The target was the FlgN protein from Clostridium.

Target sequence: MEQMELDMRQVLKLLEKRYASILEIARLTRELEDALGRDDRASALLTLQMRADEMAKADEYMEEIWKMGESNAQNLQKLRWLFRTEPSAASEEGEEERAVYSLRKKICQMVERLQASDKRLSQRVAGLKSYYGTTIKI

Starting minibinder sequence: MKKIKLTPEQEEKLEKLYEKAKEYGLLELQLILSFIKNLMKGGEDEEEKDAKKALKNAIAYAEKVIEEAEKEFKEEE

Predicted structure:
């Protein structure tokens, strides 16, 4: 039992930062909808870039969380359990674990809303290359 | 008007890639795969060749991102 315990406070801090980035993505998505409604292509393209940058931040926070388990198999296993479980009926282990599941649920709901927004916007953005083209090196 | 349809093989591959992106918390990839699936099912009327090329490139991108994530997050098993 010489292994260091997973720092749940740091996991939560990073997950809260990720959630904040996802909220900003949602705000930028509303700005994108407004710009497209005005036929303001320049604003729409700028907003798409800002949205992509914020997505990169959200993904970097999750990568930092995974890196907390790289040197410790027990910690990696706990991280995999915390994030592989659907955020509906996860076991009640402690206050910090419950907070992770609560935040995962909020994130999941926001992602579903973003997917619905992307579906509406898919008919207004000129092809795949414009919408996610900075990420997919086409 | 005909819409470009995913083959059963392509749809299965997209779903597997999506579930891995979700498991690993790869938000941008998760959204890209969802967007592509919607686009191919009837979001736009595009030339079939261009749409198939975009789909192939997106799948290749998704496979690359997931492979890199698995290297970084893979257990010391």
């Amino acid at each position: 039992m010489e292994q260091m315990e997973l720092d749940m406070r740091q996991v939560l801090k990073l997950l809260e930062k990720r959630y904040a980035s996802i909220l900003e993505i949602a705000r930028l998505t509303r700005e994108l909808e407004d710009a497209l409604g005005r036929d303001d292509r320049a604003s729409a393209l700028l907003t798409l870039q800002m949205r992509a940058d914020e997505m990169a931040k959200a993904d970097e926070y999750m990568e930092e969380i995974w890196k907390m388990g790289e040197s410790n198999a027990q910690n990696l296993q706990k991280l995999r359990w915390l994030f592989r479980t659907e955020p509906s009926a996860a076991s009640e282990e402690g206050e910090e674990e419950r907070a992770v599941y609560s935040l995962r649920k909020k994130i999941c709901q926001m992602v579903e809303r973003l997917q619905a927004s992307d579906k509406r916007l898919s008919q207004r953005v000129a092809g795949l290359k414009s919408y996610y083209g900075t990420t997919i090196k086409i | 008007m005909k819409k470009i349809k995913l083959t059963p093989e392509q749809e299965e591959k997209l779903e597997k890639l999506y579930e891995k992106a979700k498991e690993y918390g790869l938000l941008e990839l998760q959204l890209i795969l969802s967007f592509i699936k919607n686009l191919m099912k009837g979001g736009e009327d595009e030339e079939e060749k261009d749409a198939k090329k975009a789909l192939k490139n997106a799948i290749a991108y998704a496979e690359k991102v997931i492979e890199e994530a698995e290297k970084e997050f893979k257990e010391e098993e």

Every structure, gain, loss and unchanged result described here was computed rather than measured.

The first mutant changed A to K at position 69, in the binder's third helix, where alanine had no lasting contact with the target. The result was a predicted gain, and this became the current lead. K69 formed a salt bridge with target E63, suggesting that a long, positive side chain could use an acidic site beyond alanine's reach.

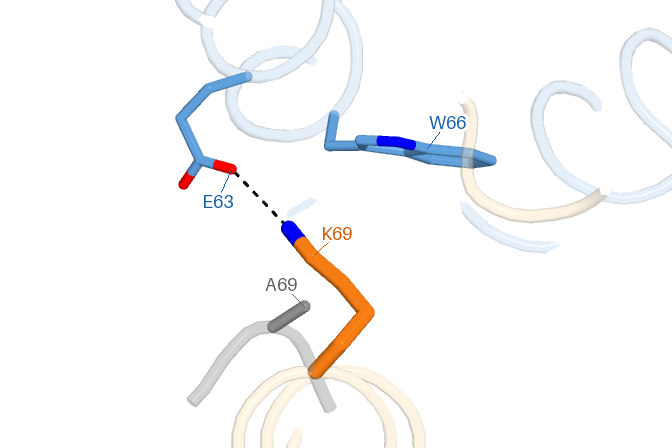
A to K at position 69, with the old side chain in gray, the new one in orange, and target E63 and W66 in blue. Throughout, dashed lines are the polar contacts of just the one model drawn; the text follows the consensus of the predictions, so the two can differ.

Next came Q to Y at position 30, F to M at position 35 and E to K at position 72. Binder Q30 had grazed target V111 and Q115, F35 had rested against S122, L128, K129 and Y132, and E72 had sat near the like-charged E63. By the model, this mutant was less likely to bind. Y30 packed against target V111 and Q115, M35 gained D118 and Y131 but lost K129, and K72 paired with E63 and E70. Losing the ring of F35 may have outweighed these additions, though no substitution was tested alone.

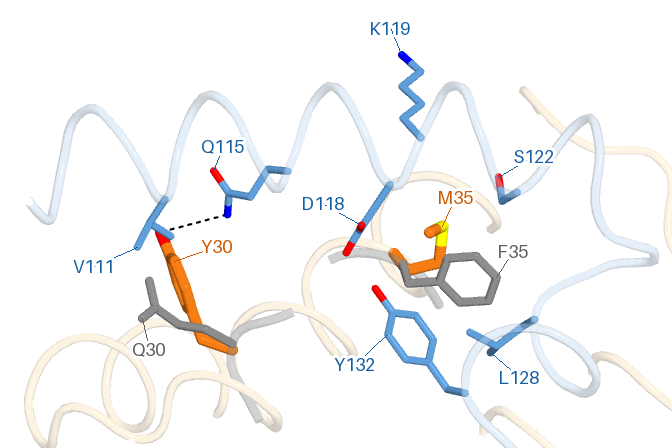
F to M at position 35 and Q to Y at position 30, with target V111, Q115, S122, L128 and Y132.

E to N at position 28 replaced a second-helix glutamate that touched target M55 and hydrogen-bonded through its backbone to D59, another acid. Predicted binding was about the same. N28 kept the backbone bond and met target T135, so removing the negative charge was apparently not enough.

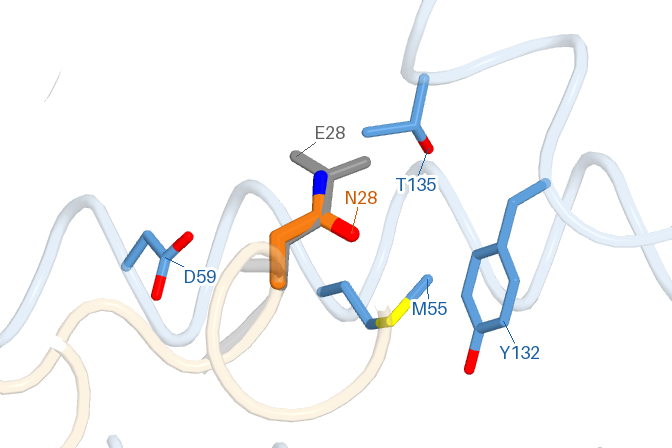
E to N at position 28, with target M55, D59, Y132 and T135.

The same glutamate beside target M55 and D59 was then changed from E to R at position 28. The model found this mutant more likely to bind, making it the current lead. R28 kept both contacts and hydrogen-bonded to target T135, while binder E23 gained a salt bridge with target R80. A positive charge probably suited the acidic neighbor.

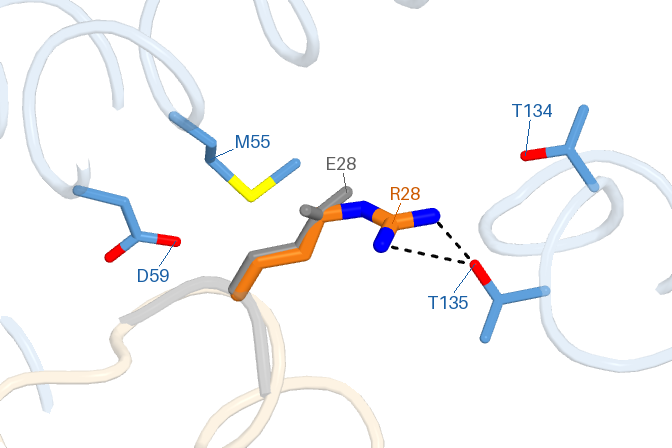
E to R at position 28, with target M55, D59, T134 and T135.

E to S at position 44 altered a binder loop residue with no persistent target contact. The predicted effect was neutral. Serine found no partner either, which likely explains why.

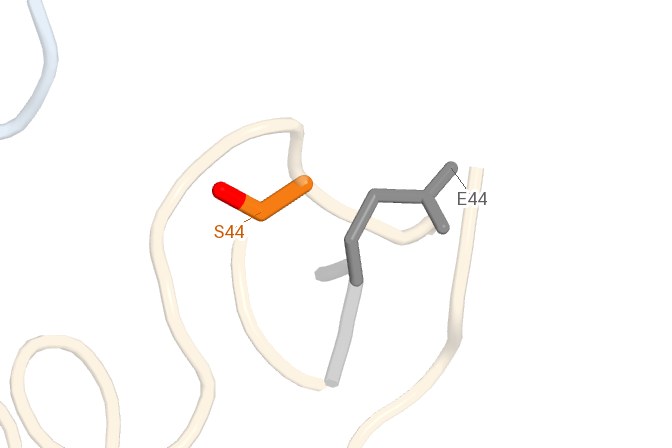
E to S at position 44, with the old binder overlaid on the new pose and no target residue near enough to draw.

In the third helix, K to W at position 53 replaced another residue with no regular partner on the target. This brought a predicted loss. Tryptophan made no stable contact, and binder E23 traded its salt bridge with target R80 for contact with R84, but nothing local explained the result.

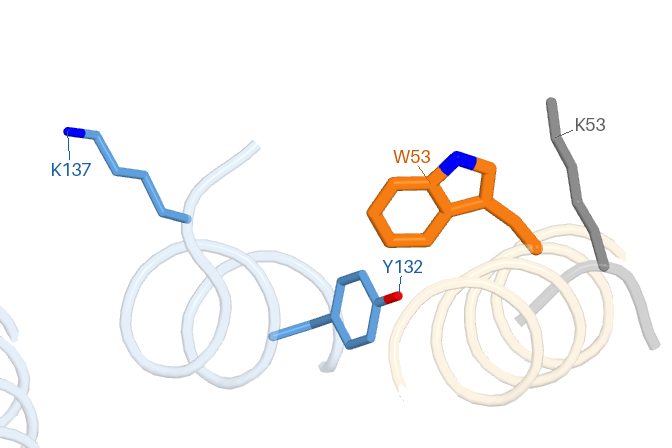
K to W at position 53, with target Y132 and K137.

R to K at position 28 exchanged the arginine that touched target M55, D59 and T135. Predicted binding hardly moved, and arginine stayed. K28 held the backbone bond to D59 and leaned on T135 without a hydrogen bond, suggesting that positive charge mattered more than arginine's particular shape.

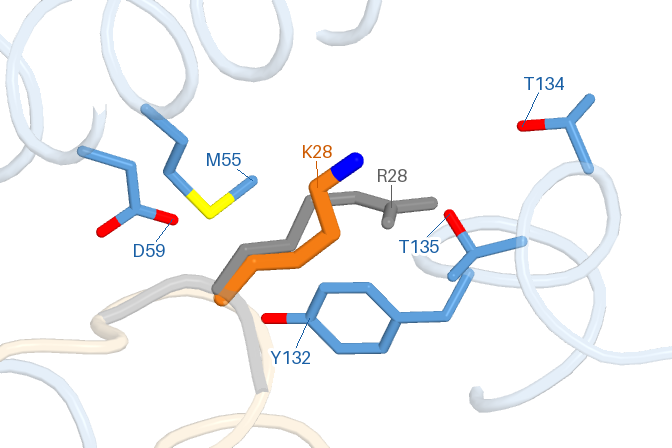
R to K at position 28, with target M55, D59 and T135.

Another mutant combined Y to F at position 18, E to S at position 19 and F to Y at position 73. In the binder's first helix, Y18 had hydrogen-bonded to target Q115 and E19 had brushed T85, while binder F73 had nestled against target W66, L76 and R80. The predicted loss was large. The binder shifted, and none of the new residues held a contact. Removing a bonding hydroxyl at 18 or adding one to the packed ring at 73 could each have been responsible.

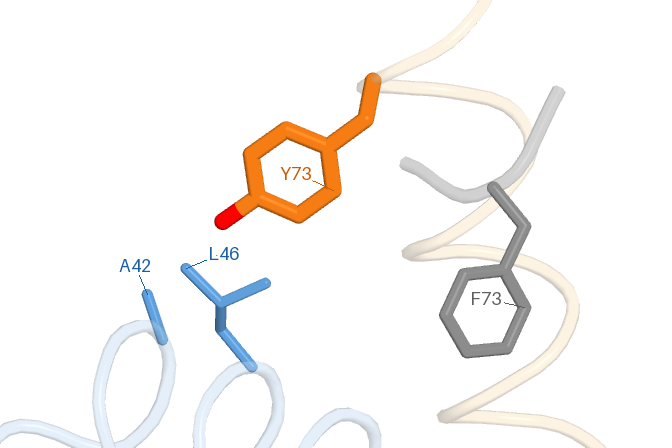
F to Y at position 73, with target A42 and L46 and the old binder overlaid on the new pose.

L to Y at position 27 came with K to D at position 53 and E to A at position 76. Binder L27 had packed against target I22 and V111, its backbone bonded to D59. K53 had no partner, and E76 had touched target E70, L76 and the backbone of S71. This mutant was far less likely to bind, by the model. Y27 lost target I22 while reaching I25, M55 and L114, D53 stayed unengaged, and A76 kept only E70. Tyrosine may have been too bulky for leucine's site, although the other substitutions could have contributed.

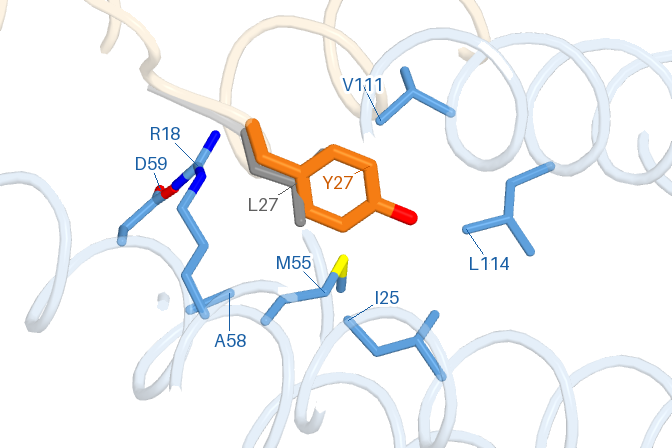
L to Y at position 27, with target I25, M55, D59, V111 and L114.

Along the second helix, R to Y at position 28, I to F at position 32 and F to L at position 35 were made together. R28 had contacted target M55, D59 and T135; I32 had met Y132, T135 and I136; and F35 had covered S122, L128 and Y132. A predicted loss followed. Y28 hydrogen-bonded to target T134 and the Y132 backbone, and L35 added D118 and Y131, but neither Y28 nor F32 held T135. The missing positive charge or the altered packing may have been the cost.

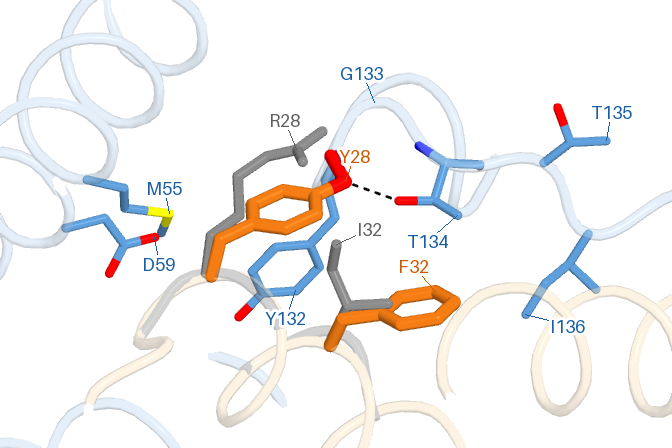
R to Y at position 28 and I to F at position 32, with target M55, D59, Y132, T134, T135 and I136.

E to Q at position 19 removed the charge from a residue that only skimmed target T85. The prediction was essentially unchanged. Glutamine skimmed it too, so charge seemed unimportant at this edge.

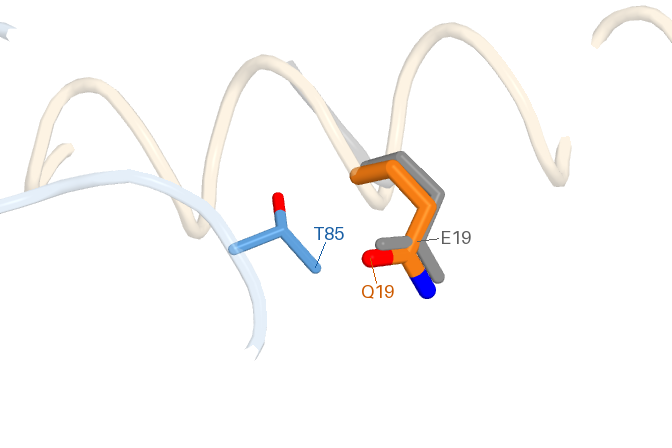
E to Q at position 19, with target T85.

Y to F at position 24 took the hydroxyl off a first-helix tyrosine whose backbone bonded to target W66. The model judged the mutant less likely to bind. That bond survived, so the contacts did not explain the loss.

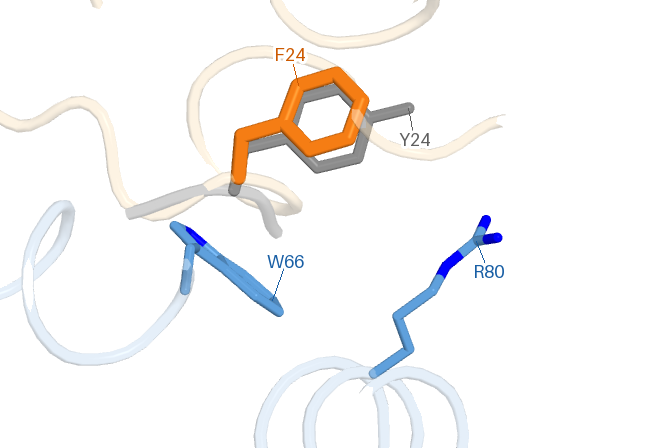
Y to F at position 24, with target W66 and R80.

The next mutant carried E to Q at position 23, Y to N at position 24 and I to L at position 32. The old residues had supplied, respectively, the salt bridge to target R80, the backbone bond to W66, and packing against Y132, T135 and I136. Together the substitutions gave a predicted loss. Q23 and N24 both reached target R84, but the salt bridge disappeared and L32 lost T135. Either change, or the missing tyrosine, might have mattered.

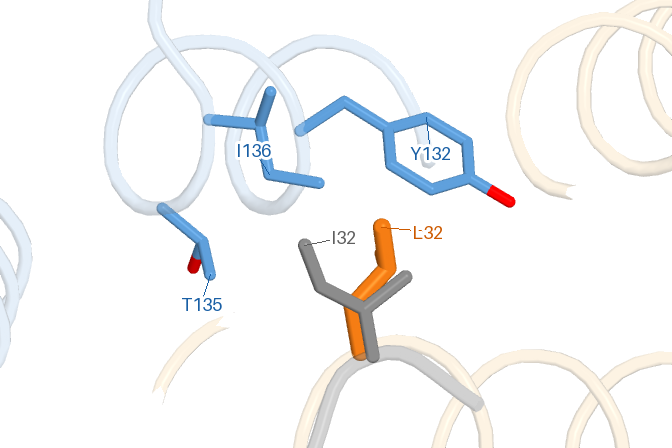
I to L at position 32, with target Y132, T135 and I136.

L to A at position 27 shortened the leucine lying against target I22 and V111. The predicted loss was large. Alanine kept the backbone bond to target D59 but reached neither hydrophobic residue, pointing to side-chain packing as leucine's main contribution.

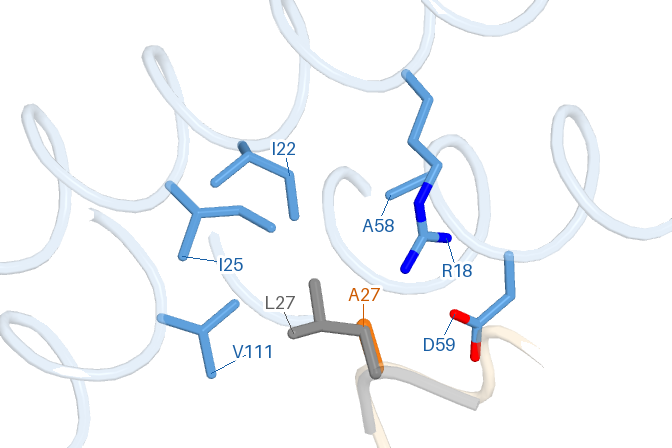
L to A at position 27, with target I22, I25, D59 and V111.

Near the binder's C terminus, E to K at position 76 reversed the charge of a residue touching target E70, S71 and L76. The mutant was about as likely to bind, by the model. K76 touched only E70 and formed no salt bridge, so charge appeared to count for little here.

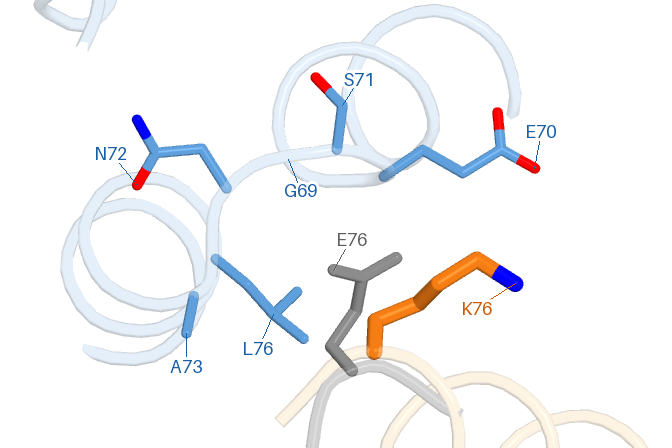
E to K at position 76, with target E70, S71 and L76.

K to I at position 69 replaced a lysine that, in the current lead, made only glancing contact with target W66. This produced a large predicted loss, and the binder could not be placed reliably. So faint a contact did not explain it, although lysine's earlier pairing with target E63 suggested a role for its charge.

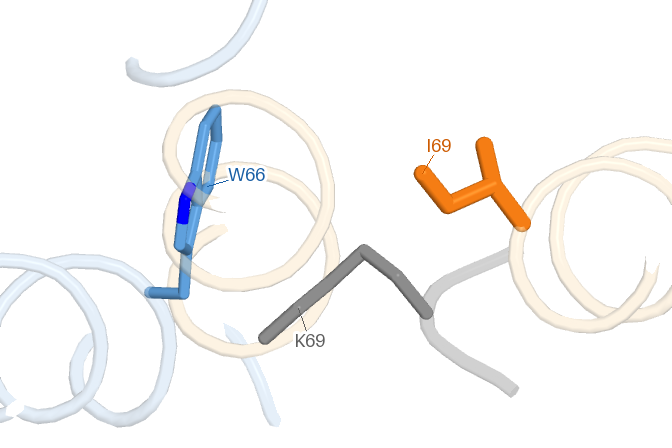
K to I at position 69, overlaid on the earlier design's pose, with target W66.

L to K at position 27 put a charge where leucine had met target I22 and V111. By the model, binding became far less likely. No trustworthy arrangement of the complex emerged, plausibly because a charged group is costly to bury among hydrophobic residues.

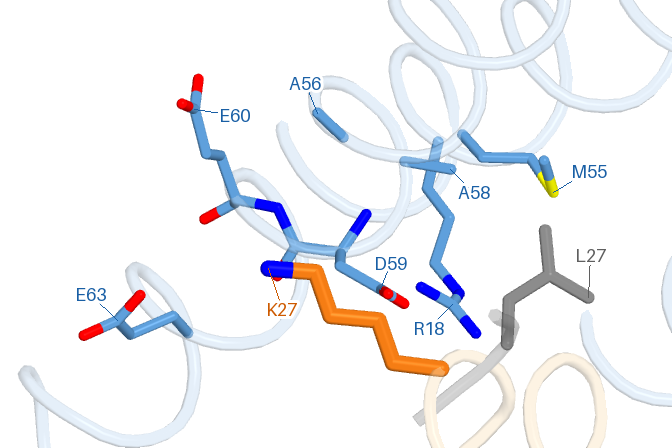
L to K at position 27, overlaid on the earlier design's pose, with target R18, M55, D59 and E63.

E to S at position 44 returned alongside E to V at position 46 and E to N at position 76. Neither loop glutamate had held a contact, while binder E76 had touched target E70, S71 and L76. The combination gave a predicted gain and became the current lead. S44 now lay against target Q123, V46 grazed V125, and N76 kept E70. Shedding acidic side chains may have let the loop settle closer, but S44 alone had been neutral and neither of the others was tested separately.

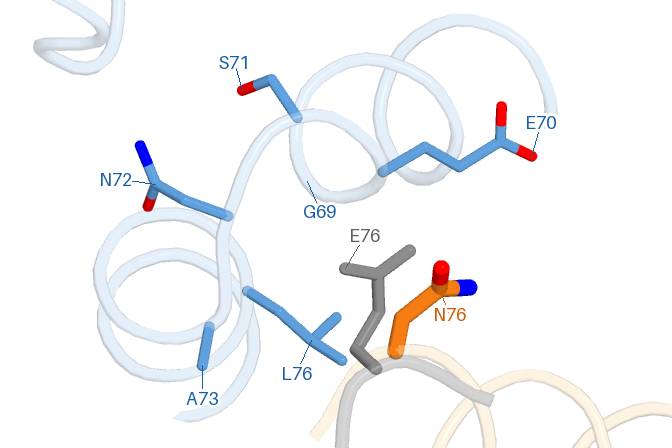
E to N at position 76, with target E70, S71 and L76.

Y to R at position 24 replaced the tyrosine whose backbone bonded to target W66. The outcome was a predicted loss. R24 preserved that bond, but neighboring binder E23 lost its salt bridge to target R80, perhaps because the new arginine competed for the glutamate. That would not explain the earlier loss with phenylalanine, so tyrosine itself probably contributed something the contacts did not reveal.

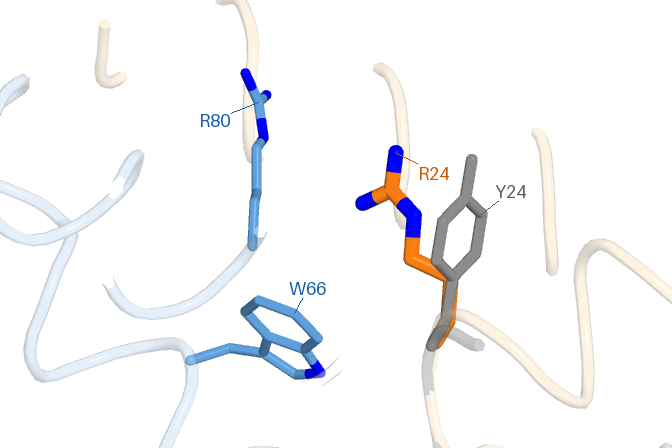
Y to R at position 24, with target W66 and R80.

The best design overall carried E to R at position 28, E to S at position 44, E to V at position 46, A to K at position 69 and E to N at position 76. By the model, it was far more likely to bind than the starting design, and its interface was predicted with confidence.

Final sequence: MKKIKLTPEQEEKLEKLYEKAKEYGLLRLQLILSFIKNLMKGGSDVEEKDAKKALKNAIAYAEKVIEEKEKEFKENE

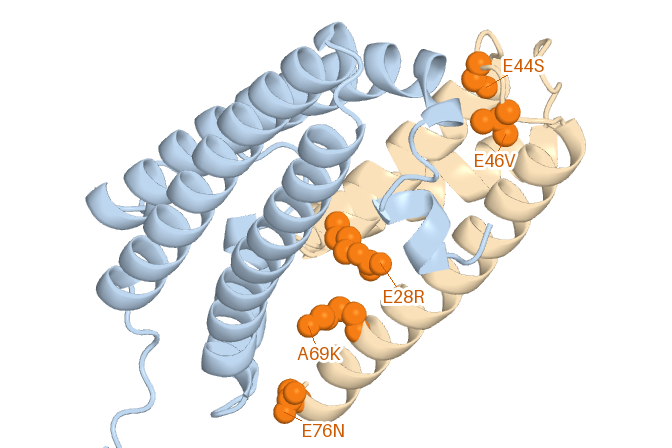
The whole final complex, with the target in pale blue, the binder in pale orange and the substituted side chains as orange spheres.

For this target, the predictions favored a hydrophobic second helix with well-placed positive charges nearby. Binder position 27 needed leucine against target I22 and V111, while binder L31, I32 and F35 gathered around target Y132, and binder F73 covered target W66, L76 and R80. Arginine or lysine suited position 28 beside target D59, and lysine suited position 69 near target E63. Tyrosine was preferred at 24, and uncharged residues at 44, 46 and 76 helped as a group. The best design also kept binder Y18 bonded to target Q115 and binder E23 paired with target R80, though these positions, like 32, 35 and 73, were only changed in combinations. The clearest things to avoid were a small or charged residue at 27, isoleucine at 69, and disturbing binder Y18, E19 and F73 together.